Scientist: The target is a Single Cache domain-containing protein from Legionella israelensis: MITNPLNKILFLILAVSFCLNAYGFDEETIKNSQLAVKMADNAISYYNQHGFKKTVAKINNNEPPFKVNEYTYTTLMNDHGIMLAHPAKPYLRNINLLKFYHTDPQGKKFIEKILYVAKKGGKWVHYHYRKPESKNHRKTHPKYIHPRILYIKPIPGTHLFFTVGFLTTAIH

The starting nanobody, numbered sequentially, is: QVQLQESGGGLVQAGGSLRLSCAVSGITFSLADLYWYRQAPGKQRELVAIIDDDGMISYADSAKGRFTISRDNTKNTVYLQMDNLKPEDTAVYYCNAGRRGDKYWGQGTQVTVSS

Predicted starting complex, target first:
């Protein structure tokens, strides 16, 4: 069987670019998605090397390897829905998120989706942007379609998982 | 510099309603976590409600079923609708915004509920 490696590489590049463009993902979202996967792998390595206590402290202090740039962040959760570490929301630390959001059905469903994806071994969860209360700005201000993306990475041999999140900018 | 300005407080009879507003400037509002706190005379400041940058909402037990937090990212404003007000809701209400570990406070607005 004879293959032309340049044509094969070009076809794969065009097919991936076409699929990503068809879903409306911009180049920045693609780059941040690739970064999130790398950050999750580094988070696993850090956990294996330093253990739970140091991992929680580093996440809560928003320190490398759990923060790489201003657009990304990492959290640690368990499979019962407890937020064990959060760099920006100290009010969530050691809180059962299913109980905390029980009066917010949309919020509770988002937490349930995270837990479901974690039990399936990862990977991606999207959170849809909630509509503004005011109707005045519908036509004069762009709306995010995919305002937040999370990469879920279970820690092997534990009931823990990392979430690596980033904000999507509007497709511009 | 970050500024938070509450409005909508005042005197109301028990069973009445008020809507508090807080206009926020000097930060990226759409990325901020937004809070309402209150402090009654002689009491500790207590959390009333949170709405985060994803629109996720939580209420203190004292606010459930009577108060509604909301946000309008196009007006950089967070609201607290307070219904069925009781004399024990009398307090100074504070708006708070959190981003990247920094917290910013408003000056507060007085809510007084008479019997």

Colleague: Every structure and binding outcome here is computed, not measured.

Scientist: Binder Tyr35 rests against target Tyr91, Asp54 contacts target Tyr127 and pairs with Arg148, and Ile57 meets target Asp104. True or false: with Y35L, D54E and I57R, predicted binding falls below the starting design's.

Colleague: True, far below. No reliable complex emerges, so the cause is unclear.

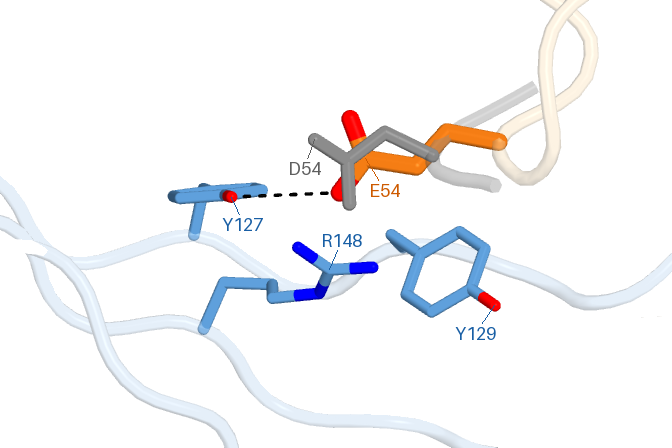
D54E near target Tyr127, Tyr129 and Arg148, with the old side chain gray, the new one orange and the target's residues blue. Only one of the repeated predictions is pictured each time, with dashes for its possible hydrogen bonds; the description keeps to bonds found in a majority of the models.

Scientist: Binder Arg100, in CDR3, forms a salt bridge with target Glu70. What happens to predicted binding with R100Y?

Colleague: It improves, making this the current lead. The binder shifts, Tyr100 lies against target Asn62, Pro87 and Ala88, and binder Arg99 hydrogen-bonds to Glu70's backbone. A broad ring probably suits this patch better than a flexible, charged chain.

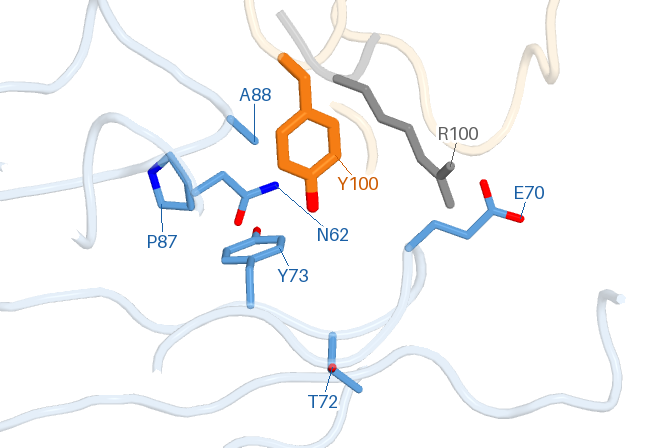
R100Y near target Asn62, Glu70, Pro87 and Ala88.

Scientist: In CDR2, Asp52 touches target Lys89, Asp54 pairs with target Arg148, and Gly55 grazes target Asp104. Is predicted binding preserved with D52T, D54S and G55R?

Colleague: No, it drops sharply, with no dependable pose. Removing two acids and adding a base may be unfavorable beside these positive target residues.

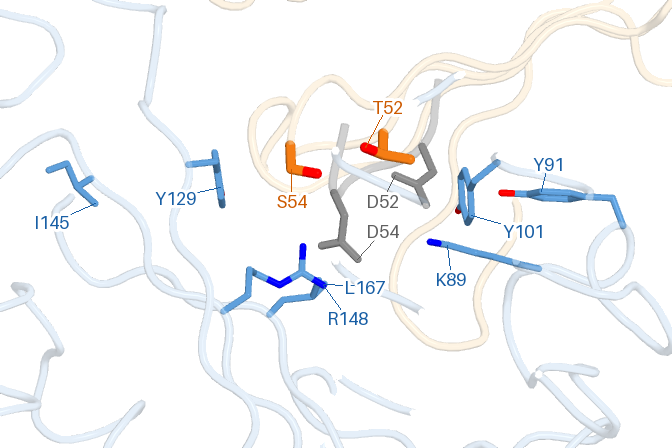
D54S and D52T near target Lys89, Tyr91 and Arg148.

Scientist: Binder Asp33 and Ile50 touch target Tyr91, while Asp33 and Asp53 pair with target Lys89, and Asp53 also with Arg148. Is the D33Y, I50L, D53N mutant predicted to be better, worse or the same as the current lead?

Colleague: Much worse, and its placement is uncertain. Losing those charge partners is a plausible cause.

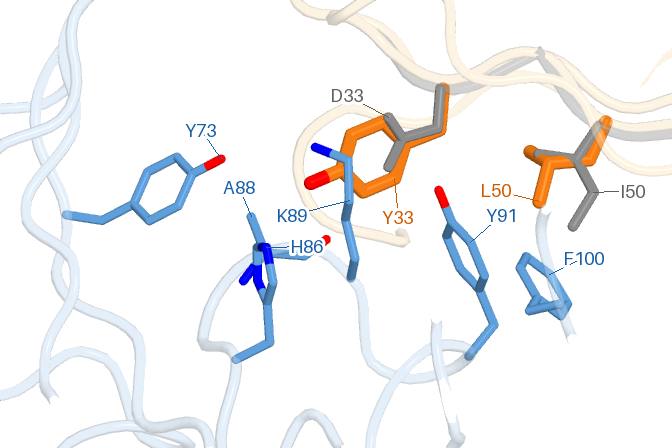
D33Y and I50L laid onto the earlier pose, near target Lys89, Tyr91 and Phe100.

Scientist: Binder Ser30 brushes target His146 and His172, Ile51 has no consistent contact, and Asp53 bridges target Lys89 and Arg148. True or false: S30G, I51L and D53T weaken predicted binding.

Colleague: True, greatly. Gly30 skims target Thr168, Leu51 stays uninvolved, and Thr53 hydrogen-bonds to Arg148 through its backbone. The lost salt bridges are the likeliest explanation, though the mutations aren't separated.

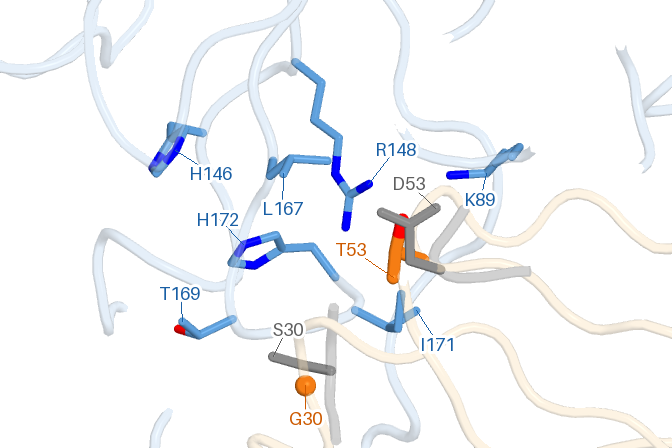
D53T and S30G near target Lys89, His146, Arg148 and His172.

Scientist: What happens to predicted binding with D33N, D53T and Y59L? Both aspartates pair with target Lys89, and Tyr59 just reaches target Thr103.

Colleague: It gets far weaker. The pose moves: Asn33 hydrogen-bonds to target Ala88's backbone, Thr53 meets target Leu167, and Leu59 still grazes Thr103. Binder Asp52 takes up a salt bridge with Lys89, apparently too little to replace the missing acids.

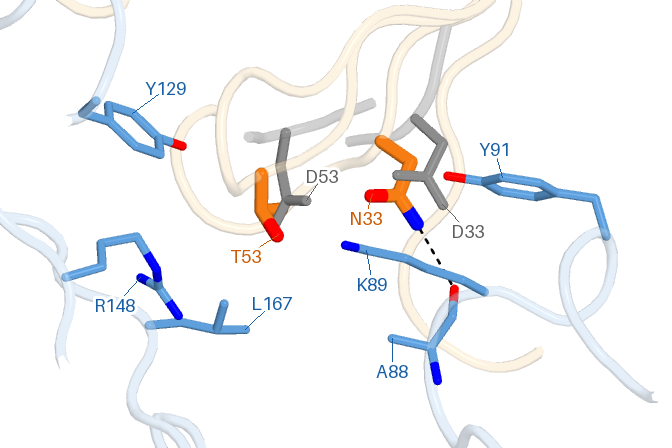
D33N and D53T near target Ala88, Lys89, Arg148 and Leu167.

Scientist: Binder Leu31 touches target Tyr71, Asp54 pairs with target Arg148, and Tyr100 covers the target's Pro87 patch. Does predicted binding survive L31K, D54N and Y100K?

Colleague: It's reduced. Asn54 hydrogen-bonds to Arg148 in a shifted pose, but neither lysine finds a lasting partner. Lost nonpolar packing probably contributes.

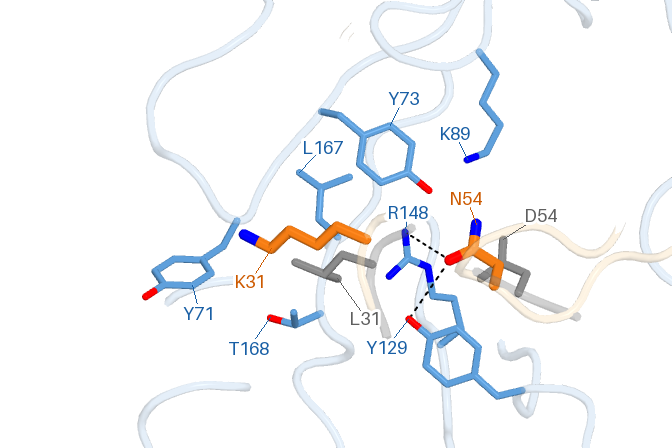
D54N and L31K near target Tyr71 and Arg148.

Scientist: Binder Tyr35 meets target Tyr91, while Ser58 and Arg99 hydrogen-bond to the backbones of target Phe100 and Glu70, respectively. Is the prediction for Y35F, S58G and R99M better, worse or the same?

Colleague: Far worse, without a trustworthy complex. All three remove hydrogen-bonding groups, but I can't tell which matters.

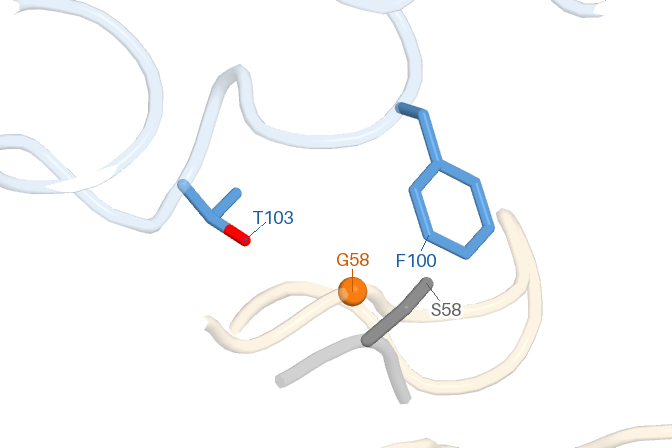
S58G near target Phe100 and Thr103.

Scientist: Binder Tyr35 and Ile50 both lean on target Tyr91, and Asp54 pairs with target Arg148. True or false: Y35G, I50T and D54S lower predicted binding.

Colleague: False; it rises, and this becomes the current lead. Gly35 loses contact, Thr50 only brushes target Phe100, and Ser54 sits against target Tyr127. Binder Asp33 gains a hydrogen bond to Tyr91, and Arg99 a salt bridge with target Glu70. These may offset the lost packing, but no mutation can be credited alone.

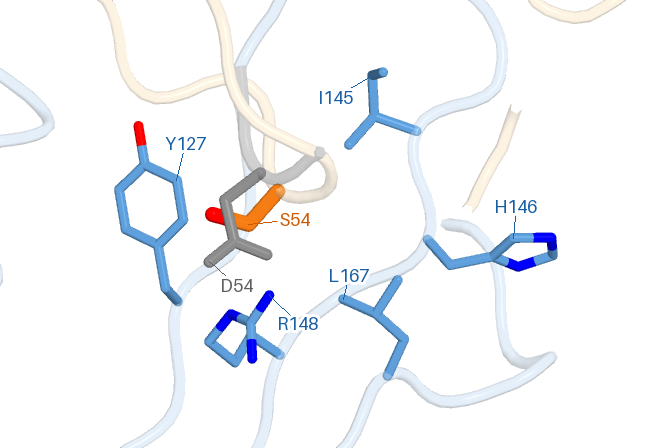
D54S near target Tyr127, Ile145 and Arg148.

Scientist: Binder Asp52 now only skims target Lys89, Tyr91 and Tyr101. What does D52N do to predicted binding?

Colleague: It weakens it greatly, leaving no reliable pose. Asparagine is about the same size, so the negative charge near Lys89 probably matters despite the light contact.

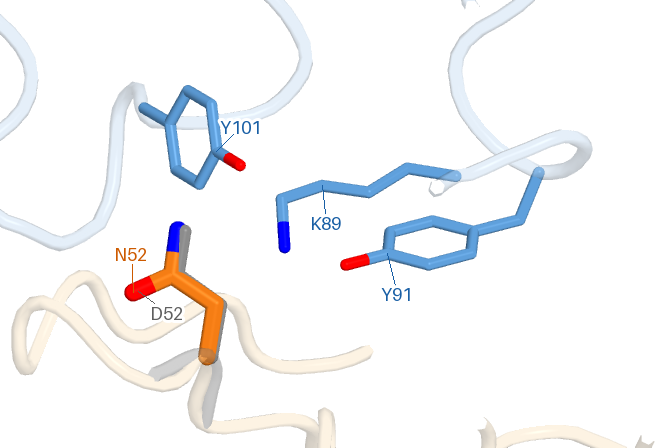
D52N laid onto the earlier pose, near target Lys89, Tyr91 and Tyr101.

Scientist: Binder Lys103, in CDR3, has no regular partner. Is predicted binding preserved with K103Q?

Colleague: No, it's much reduced. Gln103 grazes target Pro90, and binder Leu31 and Tyr100 lose touch with target Tyr71 and Tyr73, respectively. Yet binder Asp52 gains salt bridges, so the contacts don't readily explain the drop.

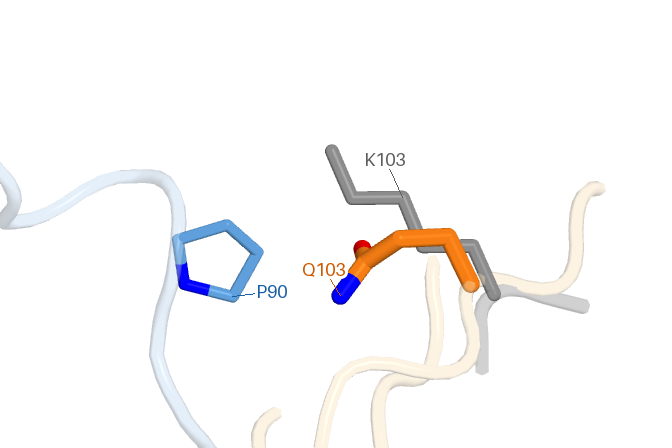
K103Q near target Pro90.

Scientist: Binder Asp33 pairs with target Lys89 and hydrogen-bonds to Tyr91, Gly35 has no stable contact, and Thr50 brushes target Phe100. Is the D33E, G35Y, T50I mutant predicted to be better, worse or the same?

Colleague: Better, so it's now the current lead, with Ser54 and Tyr100 retained. Glu33, Tyr35 and Ile50 all press against Tyr91, and binder Asp52 takes over the Lys89 salt bridge. Surrounding that ring while keeping Lys89 paired likely helps.

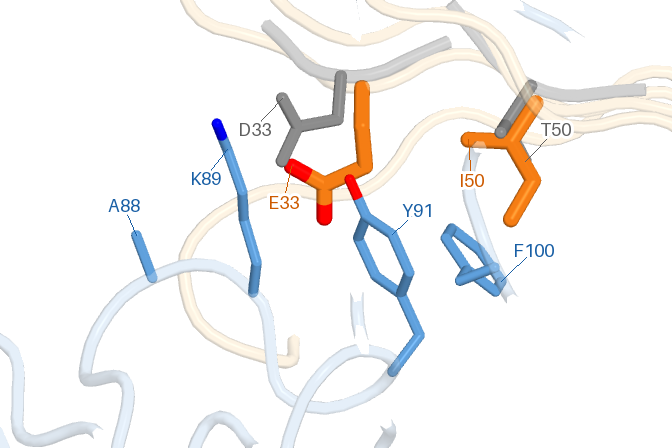
D33E and T50I near target Lys89, Tyr91 and Phe100.

Scientist: Binder Tyr35 touches target Tyr91, Tyr100 covers target Pro87 and hydrogen-bonds with Glu70 and Ala88, and Gly101 skims target Ala88 and Pro90. True or false: Y35M, Y100P and G101E reduce predicted binding.

Colleague: True, severely, and no convincing complex forms. Proline lacks both the aromatic ring and a backbone NH, making it one suspect.

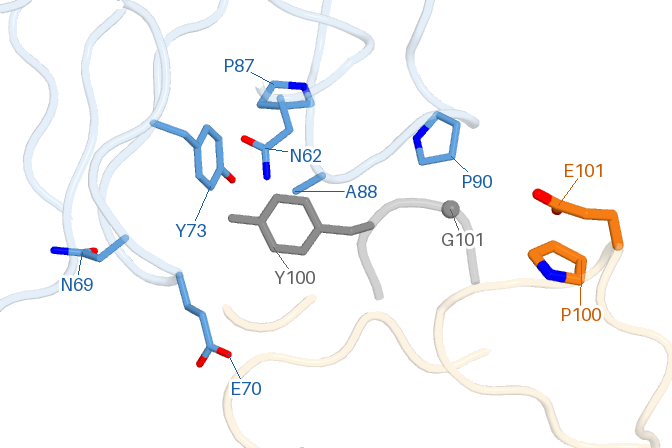
Y100P and G101E laid onto the earlier pose, near target Glu70, Pro87, Ala88 and Pro90.

Scientist: What happens to predicted binding with Y35K alone, replacing the ring beside target Tyr91?

Colleague: It's roughly unchanged, and the current lead keeps Tyr35. Lysine also lies against Tyr91, presumably using its long hydrocarbon stem, so an aromatic ring seems optional here.

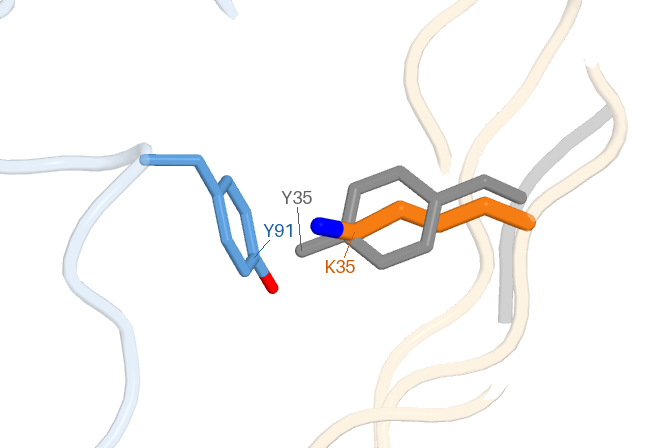
Y35K near target Tyr91.

Scientist: Binder Ser54 touches target Tyr127 and hydrogen-bonds to Arg148. Does predicted binding hold up with S54R?

Colleague: No, it falls steeply and the pose becomes uncertain. A bulky positive side chain probably crowds this site and repels Arg148.

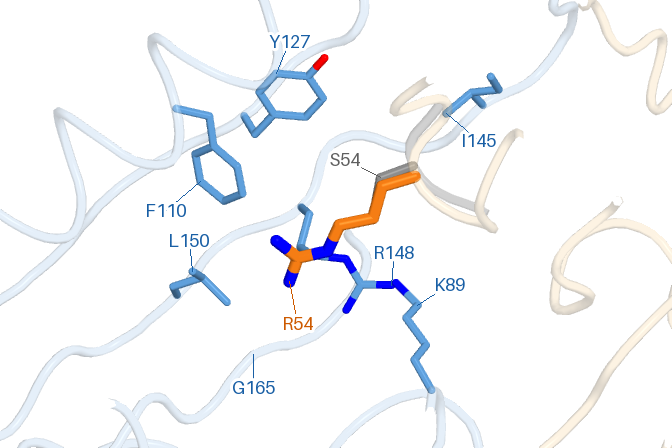
S54R laid onto the earlier pose, near target Lys89, Tyr127 and Arg148.

Scientist: Binder Tyr100 contacts target Asn62, Pro87 and Ala88 and hydrogen-bonds to Glu70's backbone. Is Y100I predicted to be better, worse or the same?

Colleague: Far worse, with no credible placement. Being hydrophobic seems insufficient: isoleucine lacks tyrosine's flat face, reach and hydroxyl.

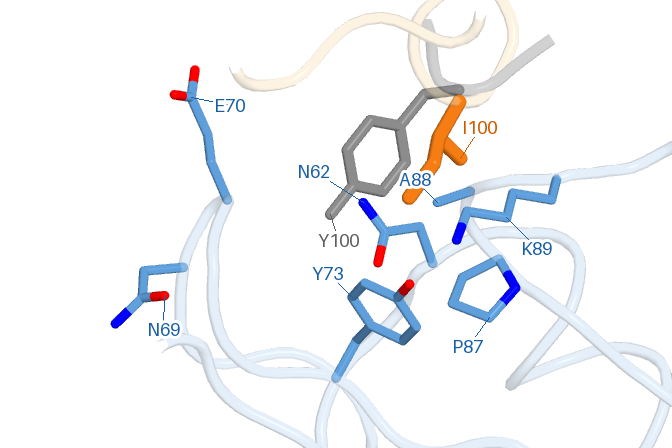
Y100I laid onto the earlier pose, near target Asn62, Glu70, Pro87 and Ala88.

Scientist: Binder Met56 nestles among target Tyr101, Gly107, Phe110, Ile111 and Tyr127. True or false: M56T weakens predicted binding.

Colleague: True, by a wide margin, and no reliable complex remains. Threonine is probably too short and polar to fill that hydrophobic pocket.

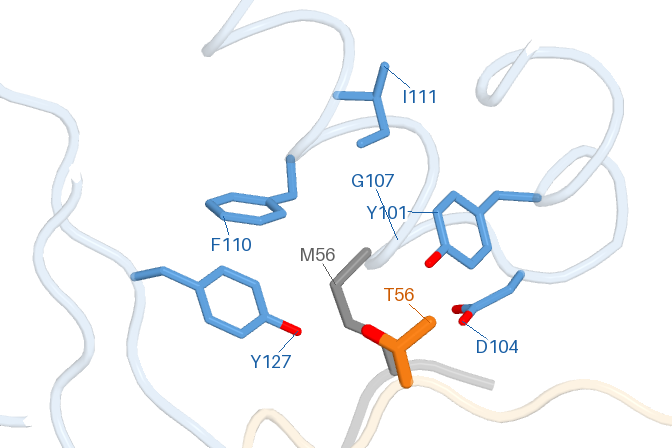
M56T near target Tyr101, Phe110, Ile111 and Tyr127.

Scientist: Binder Leu31 touches target Glu70 and Tyr71, Ser54 meets target Tyr127 and Arg148, and Tyr100 covers the target's Pro87 patch. What happens to predicted binding with L31T, S54D and Y100R?

Colleague: It gets much weaker. Asp54 forms salt bridges with target Lys89 and Arg148, but Thr31 disengages, Arg100 only grazes target Ala88, and binder Tyr35 leaves target Tyr91. The added charge pairs apparently can't make up for the lost packing.

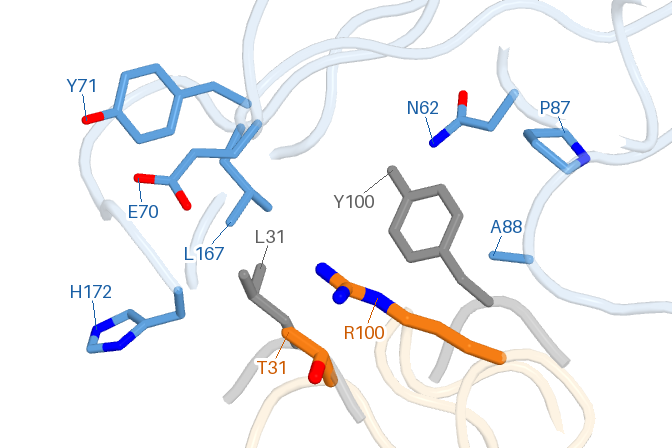
Y100R and L31T near target Glu70, Tyr71, Pro87 and Ala88.

Scientist: Which design comes out best overall?

Colleague: The current lead, which differs from the start by D33E, D54S and R100Y and is predicted to bind far better: QVQLQESGGGLVQAGGSLRLSCAVSGITFSLAELYWYRQAPGKQRELVAIIDDSGMISYADSAKGRFTISRDNTKNTVYLQMDNLKPEDTAVYYCNAGRYGDKYWGQGTQVTVSS

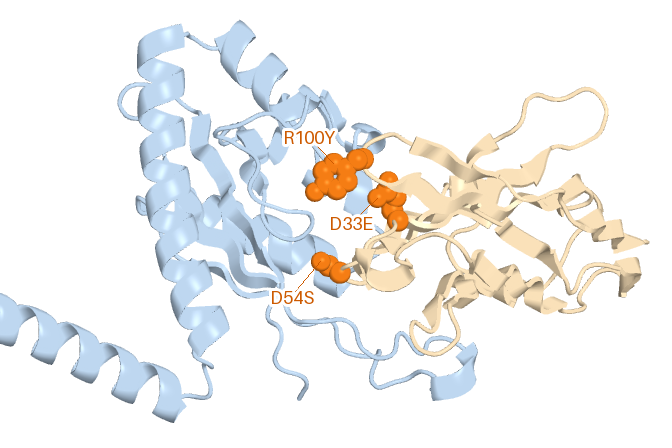
The final complex, with the target pale blue, the binder pale orange and side chains that differ from the start as orange spheres.

Scientist: So what does this target want from a binder?

Colleague: The predictions favor tyrosine at binder position 100, against target Asn62, Pro87 and Ala88, and a long hydrophobic side chain like Met56 in the pocket around target Phe110. They favor acids at 52 and 53 facing target Lys89 and Arg148, with a small polar serine at 54, although the evidence for Asp53 and Ser54 comes from combined mutations.

The best design also surrounds target Tyr91 with Glu33, Tyr35 and Ile50, where position 35 accepts lysine too. Binder Leu31 adds contact with target Tyr71, and Ile57 and Ser58 hydrogen-bond with target Asp104 and Phe100, respectively.

The predictions argue against neutralizing Asp52, putting arginine at 54, shortening Met56 to threonine or giving up the ring at 100. They also favor keeping Lys103, even though it makes no steady contact.